# Side-chain recognition between an antibody Fv and a Zymobacter DsrE-like protein

Target, a DsrE-like protein from Zymobacter or one domain of it: MAATSLLITLNHAPHGSAWAREGLEVALVAASLDQSVTLLLAGDGVFVALRGQEAGPLGQKGTLRMLEGLEMYDIGPIQVDKASLKARGLSSDHLIEGCVMCDARALLSRHANILVF

Starting antibody Fv: VH: DVQLQESGPSLVKPSQTLSLTCSVTGDNISLRKGSWIRKFPGNRLEYMGYVTSQGRTYYNPSLKSRISITRDTSKNQYYLDLNSVTTEDTATYYCANGGGRYWGQGTLVTVSA VL: DIVLTQSPATLSVTPGNSVSLSCRASQSVDLLLHWYQQKSHESPRLLIKAASIRSSGIPSRFSGSGSGTDFTLSINSVETEDFGMYFCQQLGSSTATFGGGTKLEIK

Modelled complex:
Amino acid sequence: MAATSLLITLNHAPHGSAWAREGLEVALVAASLDQSVTLLLAGDGVFVALRGQEAGPLGQKGTLRMLEGLEMYDIGPIQVDKASLKARGLSSDHLIEGCVMCDARALLSRHANILVF
Amino acid sequence: DVQLQESGPSLVKPSQTLSLTCSVTGDNISLRKGSWIRKFPGNRLEYMGYVTSQGRTYYNPSLKSRISITRDTSKNQYYLDLNSVTTEDTATYYCANGGGRYWGQGTLVTVSA
Amino acid sequence: DIVLTQSPATLSVTPGNSVSLSCRASQSVDLLLHWYQQKSHESPRLLIKAASIRSSGIPSRFSGSGSGTDFTLSINSVETEDFGMYFCQQLGSSTATFGGGTKLEIK
Repeated sequence: MAATSLLITLNHAPHGSAWAREGLEVALVAASLDQSVTLLLAGDGVFVALRGQEAGPLGQKGTLRMLEGLEMYDIGPIQVDKASLKARGLSSDHLIEGCVMCDARALLSRHANILVF
Repeated sequence: DVQLQESGPSLVKPSQTLSLTCSVTGDNISLRKGSWIRKFPGNRLEYMGYVTSQGRTYYNPSLKSRISITRDTSKNQYYLDLNSVTTEDTATYYCANGGGRYWGQGTLVTVSA
Repeated sequence: DIVLTQSPATLSVTPGNSVSLSCRASQSVDLLLHWYQQKSHESPRLLIKAASIRSSGIPSRFSGSGSGTDFTLSINSVETEDFGMYFCQQLGSSTATFGGGTKLEIK
């Protein structure tokens, strides 16, 4: 049965393009309009949730602040594709708190309303 | 129709622990972030901290050594404990959820000294 | 630590006129800013989410604008029920800091 929430999928890394930031802003607006929102990080999008305090690309810092701020809007645990982490040599230990690992294919099949960034 | 209601003592002595309960109806707190906020005399608001839908907590650094926020999902309640209070902790205490959409009525707690 | 500075501290207005309230953040909070109204003896009422989105049930005379560090709450044609305190809150960090407030009062 398809879920009634909006699934927002981030497929792009936080630097090198504005896609991840744009997806996070859409999630913020949708949640602020009282839409139920689920955020999925897949592909290179898993890098959006990397734990790190080093001075990196400016996009990484701004995107992480936005991702952490979305928790304040009752967006549930950030869904992170397990296969995408494994393909990149990462595990849940590399991610910020508030993430849960998922099967992105299963999650996508459960939603009728999907936006991809 | 989400409603939040704070309860607890209105008077606490210095050095004691302030304990408050937030009872929630009309929503399941296991799905929500719950927050505690206080308003001092003079209309200053301070965000005290939160507990997430997954049970993780965040505490304002100014309170971190003294504050505890917990919940009981079976009773649909949030709890605030603030240890070692002083007269400067006199304030109206609120619980809130829904990202600030729903607030309790607030409860005035006076720390006598 | 993100400090929010609200100005003016007090704003006197005749009902029917329009006003703007300012909130300035010490560092960028992107769009992560809420506005609240609080009348005497009441709980805060969420007016604006994410800088510009009216909360459900909020009259269209309230609007928010801004991003980054500078934010404005506008009230077109102030009504007598609008008098009270107005607060901004940043949600760009877990400290979720509030501004010091603006008191809107009848002239």

Binder residues carry the prefix H: for the heavy chain or L: for the light chain, and target residues have no prefix. Numbering is sequential along each chain and follows no antibody scheme. All structures and outcomes were computed rather than measured, with each effect on binding inferred from a model of the complex.

The site was largely helical. It presented the nonpolar and aromatic side chains of L28, V29, L33, M66, M72 and Y73, along with the acidic E25, D34, E68, E71, D74 and E97 and the basic R21 and R65. In the starting model, which served as the first working design, the light chain covered the L28 helix, M66 and Y73. The heavy chain faced E71 and the loops bearing D74, P77 and E97, and the two chains met at M72.

## Trial 1: H:Y50N and H:T52V

Both mutations fell in CDR-H2, where H:Y50 rested on M72 and H:T52 grazed E71. Considered together, they were predicted to worsen binding and were dropped.

H:N50 still reached M72, but H:V52 found no steady partner. H:Y58 gained a hydrogen bond to E71, while backbone bonds to D74 and R65 and a contact with L33 disappeared. Changes so widespread suggested that the Fv had shifted on the site.

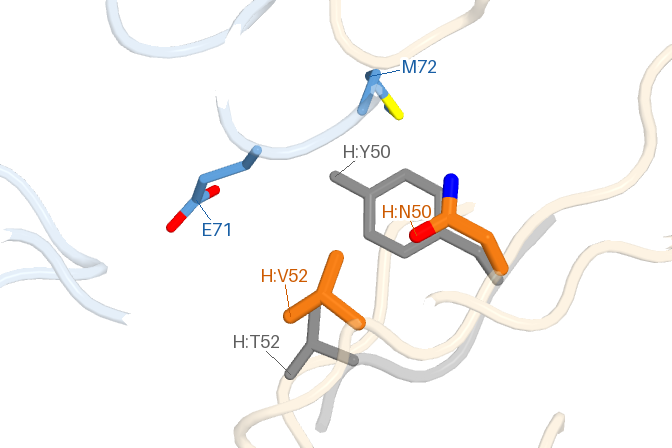
H:Y50N and H:T52V beside E71 and M72, with old side chains gray, new ones orange and target residues blue. Only one of the repeated predictions is pictured each time, with dashes for its possible hydrogen bonds; the text goes by what most predictions agree on, which may be fewer bonds.

## Trial 2: H:Y50F and L:I53F

H:Y50, on M72, lost its hydroxyl, and a ring replaced L:I53, which lay against V29, S32 and L33 from CDR-L2. Adding these mutations was expected to make binding far weaker, so neither was kept.

The variant could not be placed reliably on the target. A rigid ring may have crowded the helix, although the missing hydroxyl could also have mattered.

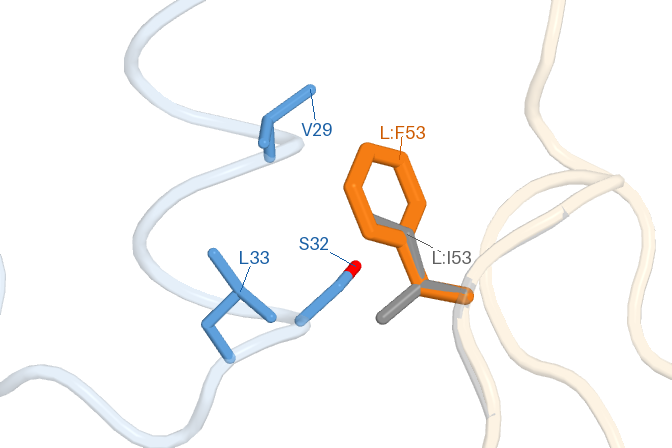
L:I53F superimposed on the earlier pose, with V29, S32 and L33.

## Trial 3: H:Y50I and L:L31F

Isoleucine replaced the H:Y50 ring on M72, and phenylalanine replaced L:L31, a CDR-L1 contact with L28. The pair left the Fv a much weaker predicted binder and was discarded.

No dependable binding geometry emerged. Both new residues were hydrophobic, which suggested that shape mattered as well at one or both positions.

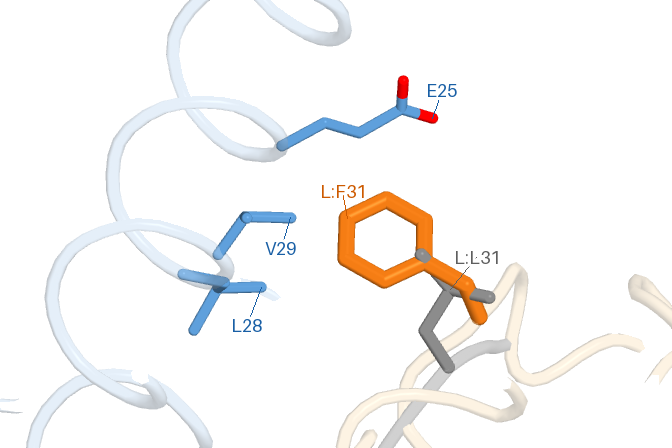
L:L31F near E25, L28 and V29.

## Trial 4: L:G92L and L:S94R

Two small CDR-L3 residues were enlarged. L:G92 had hydrogen-bonded to R65 through its backbone, and L:S94 had no lasting contact. The computed call was a gain in binding, and both mutations entered the working design.

L:L92 packed against R65, while L:R94 skimmed E71, M72 and E97. H:Y50 gained packing and a hydrogen bond with E71, and L:L91 reached Y73, although H:G98 lost its bond to D74 and L:D30 left M66. Leucine plausibly covered the aliphatic stem of R65 while arginine complemented an acidic patch, but their contributions could not be separated.

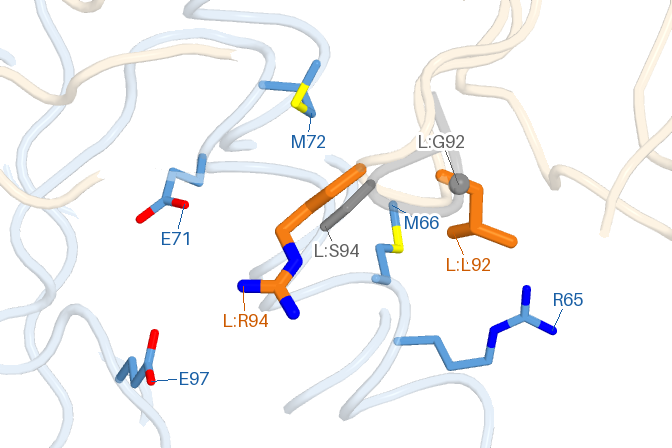
L:G92L and L:S94R with R65, M66, E71, M72 and E97.

## Trial 5: H:R101L and L:R94E

H:R101 in CDR-H3, salt-bridged to D34, became neutral, and L:R94, near E71, M72 and E97, became acidic. Taken together, the mutations greatly worsened predicted binding, so both arginines stayed.

The modelled complex was too uncertain to read. Removing a salt bridge and placing a carboxylate near two glutamates probably spoiled the charge match.

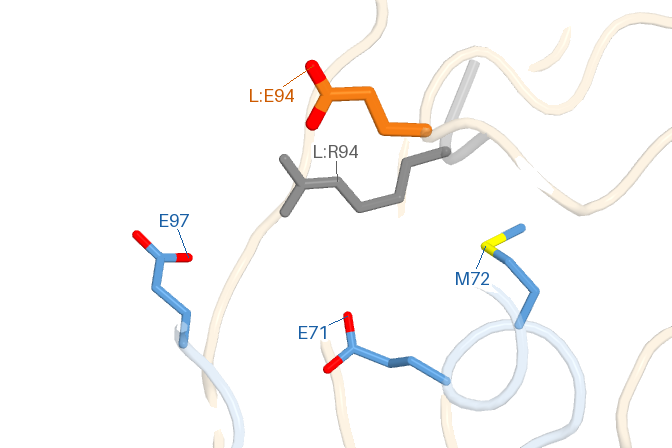
L:R94E superimposed on the earlier pose, with E71, M72 and E97.

## Trial 6: L:L31V and L:L92M

L:L31, on L28, was shortened to valine, and L:L92, on R65, became the more flexible methionine. Adding the pair was predicted to make binding much weaker, and the leucines were retained.

L:V31 only brushed L28, L:M92 still lay on R65, and L:L32 lost G69. Looser packing was a possible cause, but these modest changes did not fully explain so large a loss.

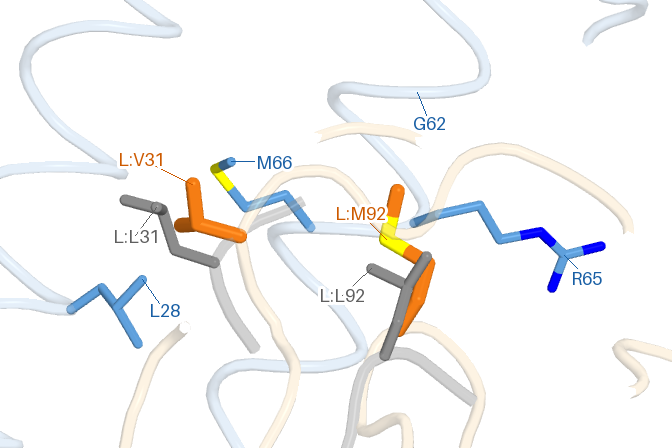
L:L92M and L:L31V with L28, G62, R65 and M66.

## Trial 7: H:Y50I and L:R94M

Aliphatic residues replaced H:Y50, which touched M72 and hydrogen-bonded to E71, and L:R94, which bordered the same pair. This left a far weaker binder in the prediction, and the working design stood.

No trustworthy pose was obtained. Both mutations removed polar groups near E71, perhaps leaving its carboxylate poorly compensated.

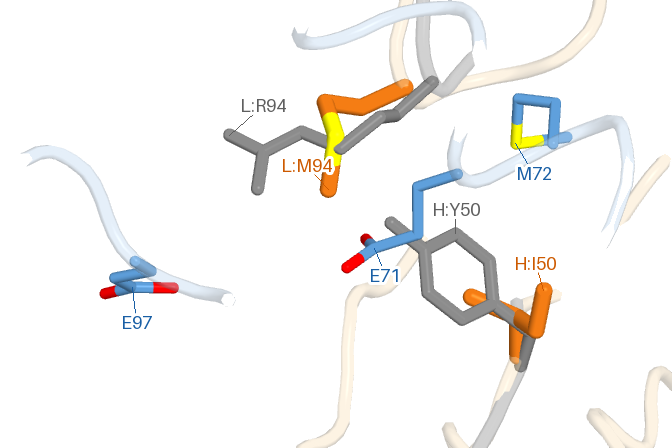
H:Y50I and L:R94M superimposed on the earlier pose, with E71, M72 and E97.

## Trial 8: H:G98M and L:L91Y

Bulk was added at H:G98, a CDR-H3 glycine just touching D74, and at L:L91, which sat on M72 and Y73. The predicted call was a large loss of binding, and neither mutation was adopted.

The model gave no clear placement for the Fv. There may have been too little room for the larger side chains, or CDR-H3 may have needed the backbone freedom of glycine.

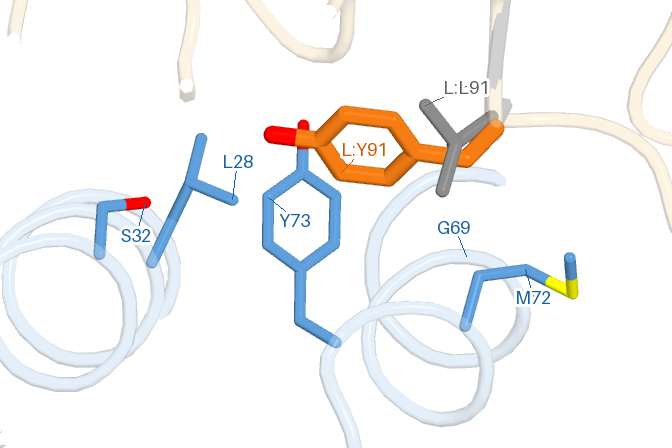
L:L91Y superimposed on the earlier pose, with L28, S32, G69, M72 and Y73.

## Trial 9: H:K33L and L:L32F

H:K33 in CDR-H1 lay on M72 and made a backbone hydrogen bond to D74, while L:L32 in CDR-L1 touched L28, M66, G69 and Y73. Considered jointly, their replacement by leucine and phenylalanine improved predicted binding, and both were carried forward.

L:F32 kept the old partners and added L70, and H:L33 packed against E71 and M72. H:G99 formed a main-chain bond with M72 and L:L92 reached M66, although L:L31 eased off L28 and H:Y50 off E71. The ring probably filled the hydrophobic surface between the helices more fully, and leucine may have covered M72 without the cost of burying a charge.

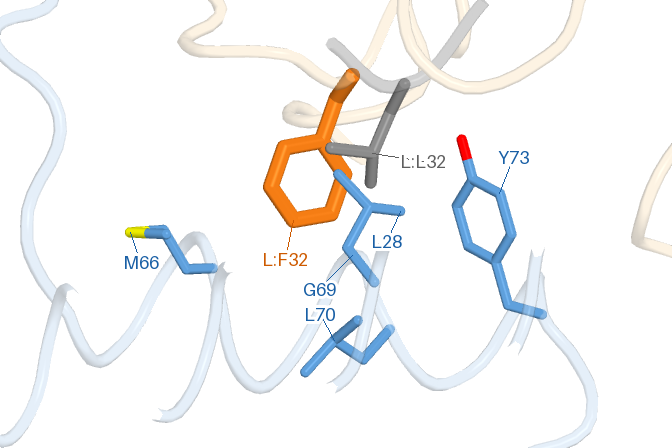
L:L32F among L28, M66, G69, L70 and Y73.

## Trial 10: H:Y50S and L:I53D

Serine replaced H:Y50, now only grazing E71, and aspartate replaced L:I53 on V29, S32 and L33. Adding them was expected to weaken binding greatly, and they were rejected.

L:D53 traded the nonpolar packing for a hydrogen bond to S32, and H:S50 scarcely reached M72. H:Y58 engaged E71, but H:G99 and L:A96 lost their hold on M72. The new polar contacts apparently could not repay the lost packing.

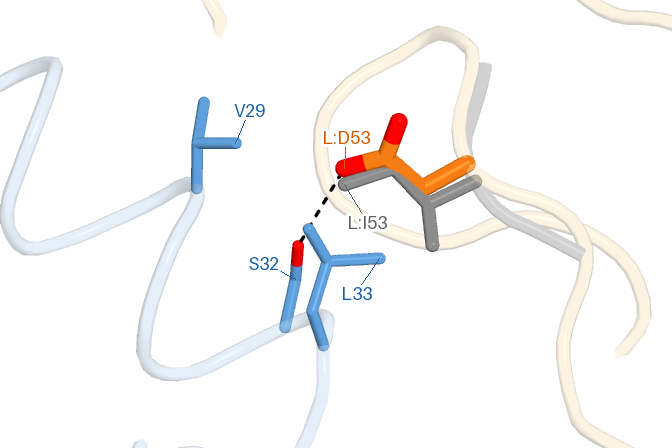
L:I53D beside V29, S32 and L33.

## Trial 11: L:L31F and L:L92Y

Aromatic rings replaced L:L31, in light contact with L28 and V29, and L:L92, which covered R65 and M66. They left the Fv a much poorer predicted binder and were not kept.

Its position on the target became uncertain. One or both rings may have been too bulky for spaces that accepted leucine.

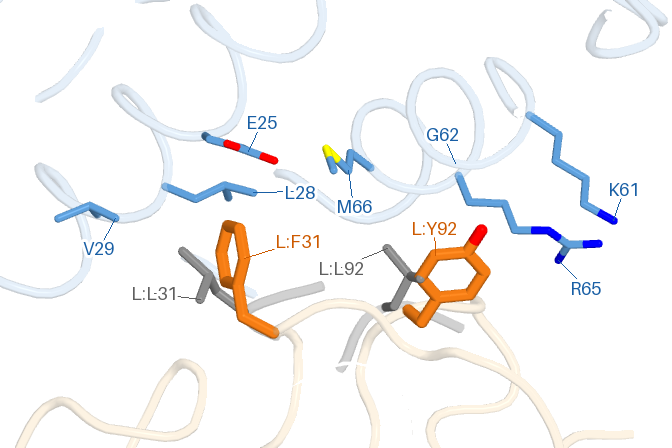
L:L92Y and L:L31F with E25, L28, V29, K61, G62, R65 and M66.

## Trial 12: H:Q54Y and H:G100Q

H:Q54 in CDR-H2, resting on P77, became tyrosine, and H:G100 in CDR-H3, with no steady partner, became glutamine. The computed binding call was a gain, and both joined the working design.

H:Y54 lay over G76 and P77 and hydrogen-bonded to E71, whereas H:Q100 made no lasting contact. H:Y50 packed against E71 again, H:R56 reached G98 and L:R94 reached E68, while H:L33 left E71 and H:Y47 and H:G99 lost contacts with M72. Aromatic rings stack well on proline, making tyrosine the likelier contributor, but an indirect effect of glutamine remained possible.

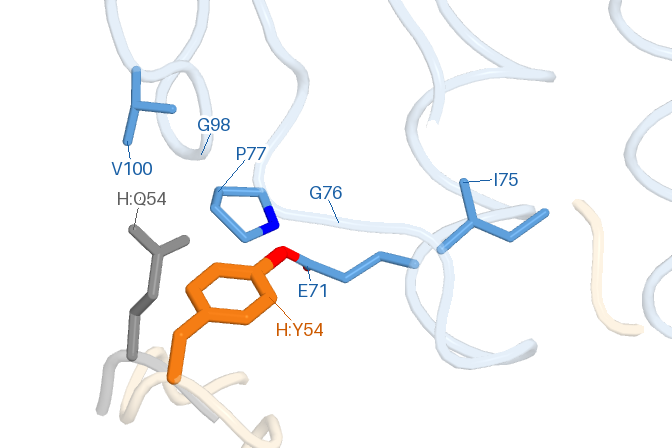
H:Q54Y with E71, I75, G76, P77, G98 and V100.

## Trial 13: H:Y54Q and L:L92A

H:Y54, engaging E71, G76 and P77, reverted to glutamine, and L:L92, on R65 and M66, was trimmed to alanine. Together they worsened modelled binding, so the working design was unchanged.

H:Q54 held only P77, L:A92 hardly reached R65, and H:L33 moved from M72 to E71. Reduced surface burial by both chains was the likely cost.

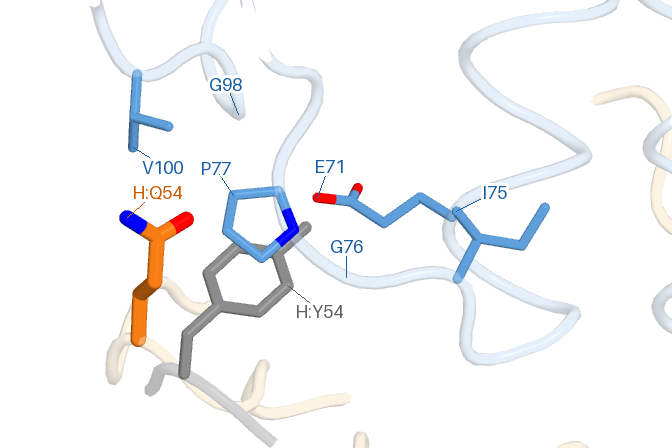
H:Y54Q with E71, I75, G76, P77, G98 and V100.

## Trial 14: H:Y54F and L:L33F

H:Y54 lost the hydroxyl available to bond with E71, and L:L33, at the edge of Y73, became phenylalanine. Adding these was predicted to make little difference to binding, and they were not adopted.

H:F54 still covered G76 and P77, and L:F33 remained marginal. At H:54, the ring therefore seemed to matter more than the hydrogen bond.

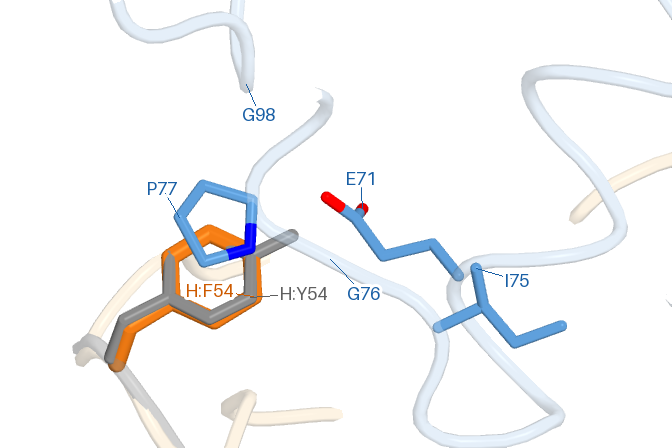
H:Y54F with E71, I75, G76, P77 and G98.

## Trial 15: L:Q27T and L:I53D

Threonine replaced L:Q27 in CDR-L1, by now only brushing R65, and aspartate replaced L:I53 on V29, S32 and L33. The pair left a weaker predicted binder and was set aside.

L:T27 brushed R65 as before, but L:D53 retained only faint contact with V29 and S32. A new main-chain bond from L:L92 to G69 did not compensate. As in trial 10, a short, charged side chain appeared ill suited to this mostly nonpolar patch.

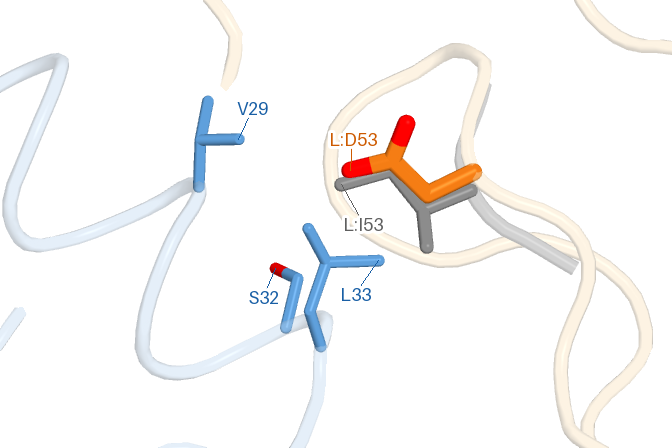
L:I53D with V29, S32 and L33.

## Trial 16: H:Y50K and L:Q27E

Charges were introduced at H:Y50, which bonded to E71 and lay against E71 and M72, and at L:Q27, near R65. The predicted call was essentially no change in binding, and the working design stood.

H:K50 formed a salt bridge with E71, and L:E27 formed one with R65. H:Y47 and H:Q100 took up packing on M72. The ion pairs may only have offset their desolvation and the loss of the ring.

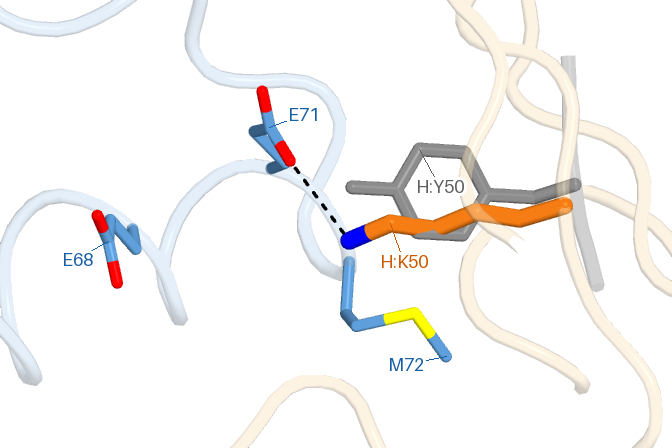
H:Y50K beside E68, E71 and M72.

## Trial 17: H:L31S and H:L33F

In CDR-H1, serine replaced H:L31, which skirted D74, and phenylalanine replaced H:L33, which touched M72 and bonded to D74 through its backbone. Considered together, they left predicted binding about the same and were not carried forward.

H:S31 had no steady contact. H:F33 kept both interactions and added E71, while L:R94 exchanged M72 packing for a salt bridge with E71. These gains and losses may have cancelled.

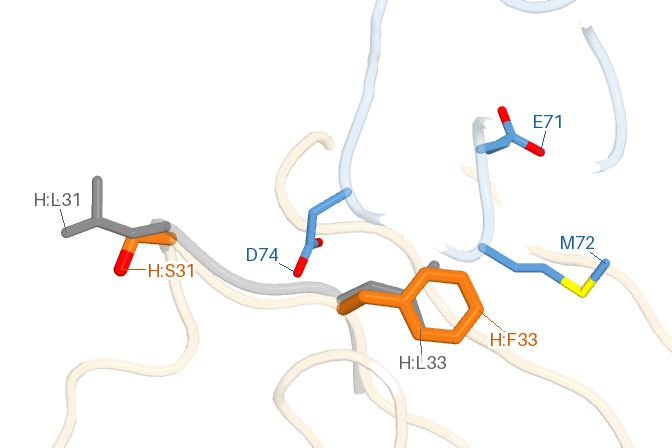
H:L33F and H:L31S with E71, M72 and D74.

## Trial 18: H:R32N and L:H34D

H:R32, a glancing CDR-H1 contact with D74, became asparagine. L:H34 in CDR-L1, which both packed against and hydrogen-bonded to Y73, became aspartate. Adding the pair was expected to make binding scarcely different, and it was not kept.

H:N32 stayed peripheral and L:D34 preserved the bond to Y73, although L:K49 lost its bond to the S32 backbone. A polar partner for Y73 seemed more important than the histidine ring.

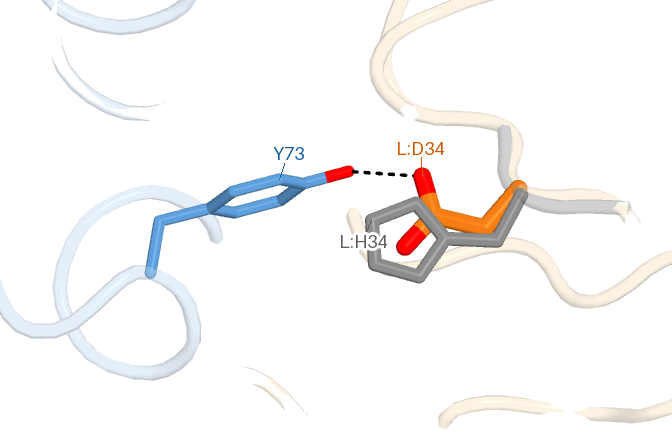
L:H34D beside Y73.

## The resulting design

The best design was that of trial 12, which combined H:K33L, H:Q54Y, H:G100Q, L:L32F, L:G92L and L:S94R. It was predicted to bind far better than the starting Fv, and its interface was modelled with confidence.

Final sequence: VH: DVQLQESGPSLVKPSQTLSLTCSVTGDNISLRLGSWIRKFPGNRLEYMGYVTSYGRTYYNPSLKSRISITRDTSKNQYYLDLNSVTTEDTATYYCANGGQRYWGQGTLVTVSA VL: DIVLTQSPATLSVTPGNSVSLSCRASQSVDLFLHWYQQKSHESPRLLIKAASIRSSGIPSRFSGSGSGTDFTLSINSVETEDFGMYFCQQLLSRTATFGGGTKLEIK

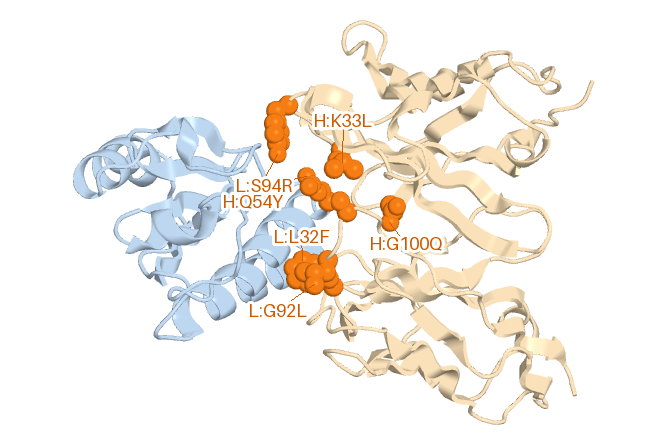
The whole final complex, with the target pale blue, the binder pale orange and side chains that differ from the start as orange spheres.

## What the target wanted from a binder

Because mutations came in pairs, preferences at single positions remained inferences. The predictions favored closely fitted hydrophobic cover on the helices: phenylalanine at L:32 among L28, M66, L70 and Y73, isoleucine at L:53 against V29 and L33, and leucines at L:31, L:91 and L:92. On the heavy chain they favored leucine or phenylalanine at H:33 over M72, and an aromatic ring at H:54 over G76 and P77.

Around this packing, they favored polar partners: tyrosine or lysine at H:50 for E71, and a hydrogen-bonding residue at L:34 for Y73. The best model also set H:R56 and L:R94 by the acidic patch around E71, paired H:R101 and L:K49 with D34, and paired L:D30 with R21.

The changes to avoid were those that accompanied predicted losses: aromatic rings at L:31, L:53, L:91 or L:92, other substitutes for leucine at L:31 or L:92, aspartate at L:53, bulk at H:98, small or purely nonpolar residues at H:50, and removal of positive charge at L:94 or H:101. Additional salt bridges brought no clear predicted benefit, whereas every predicted gain included a nonpolar or aromatic side chain that reached more of the target.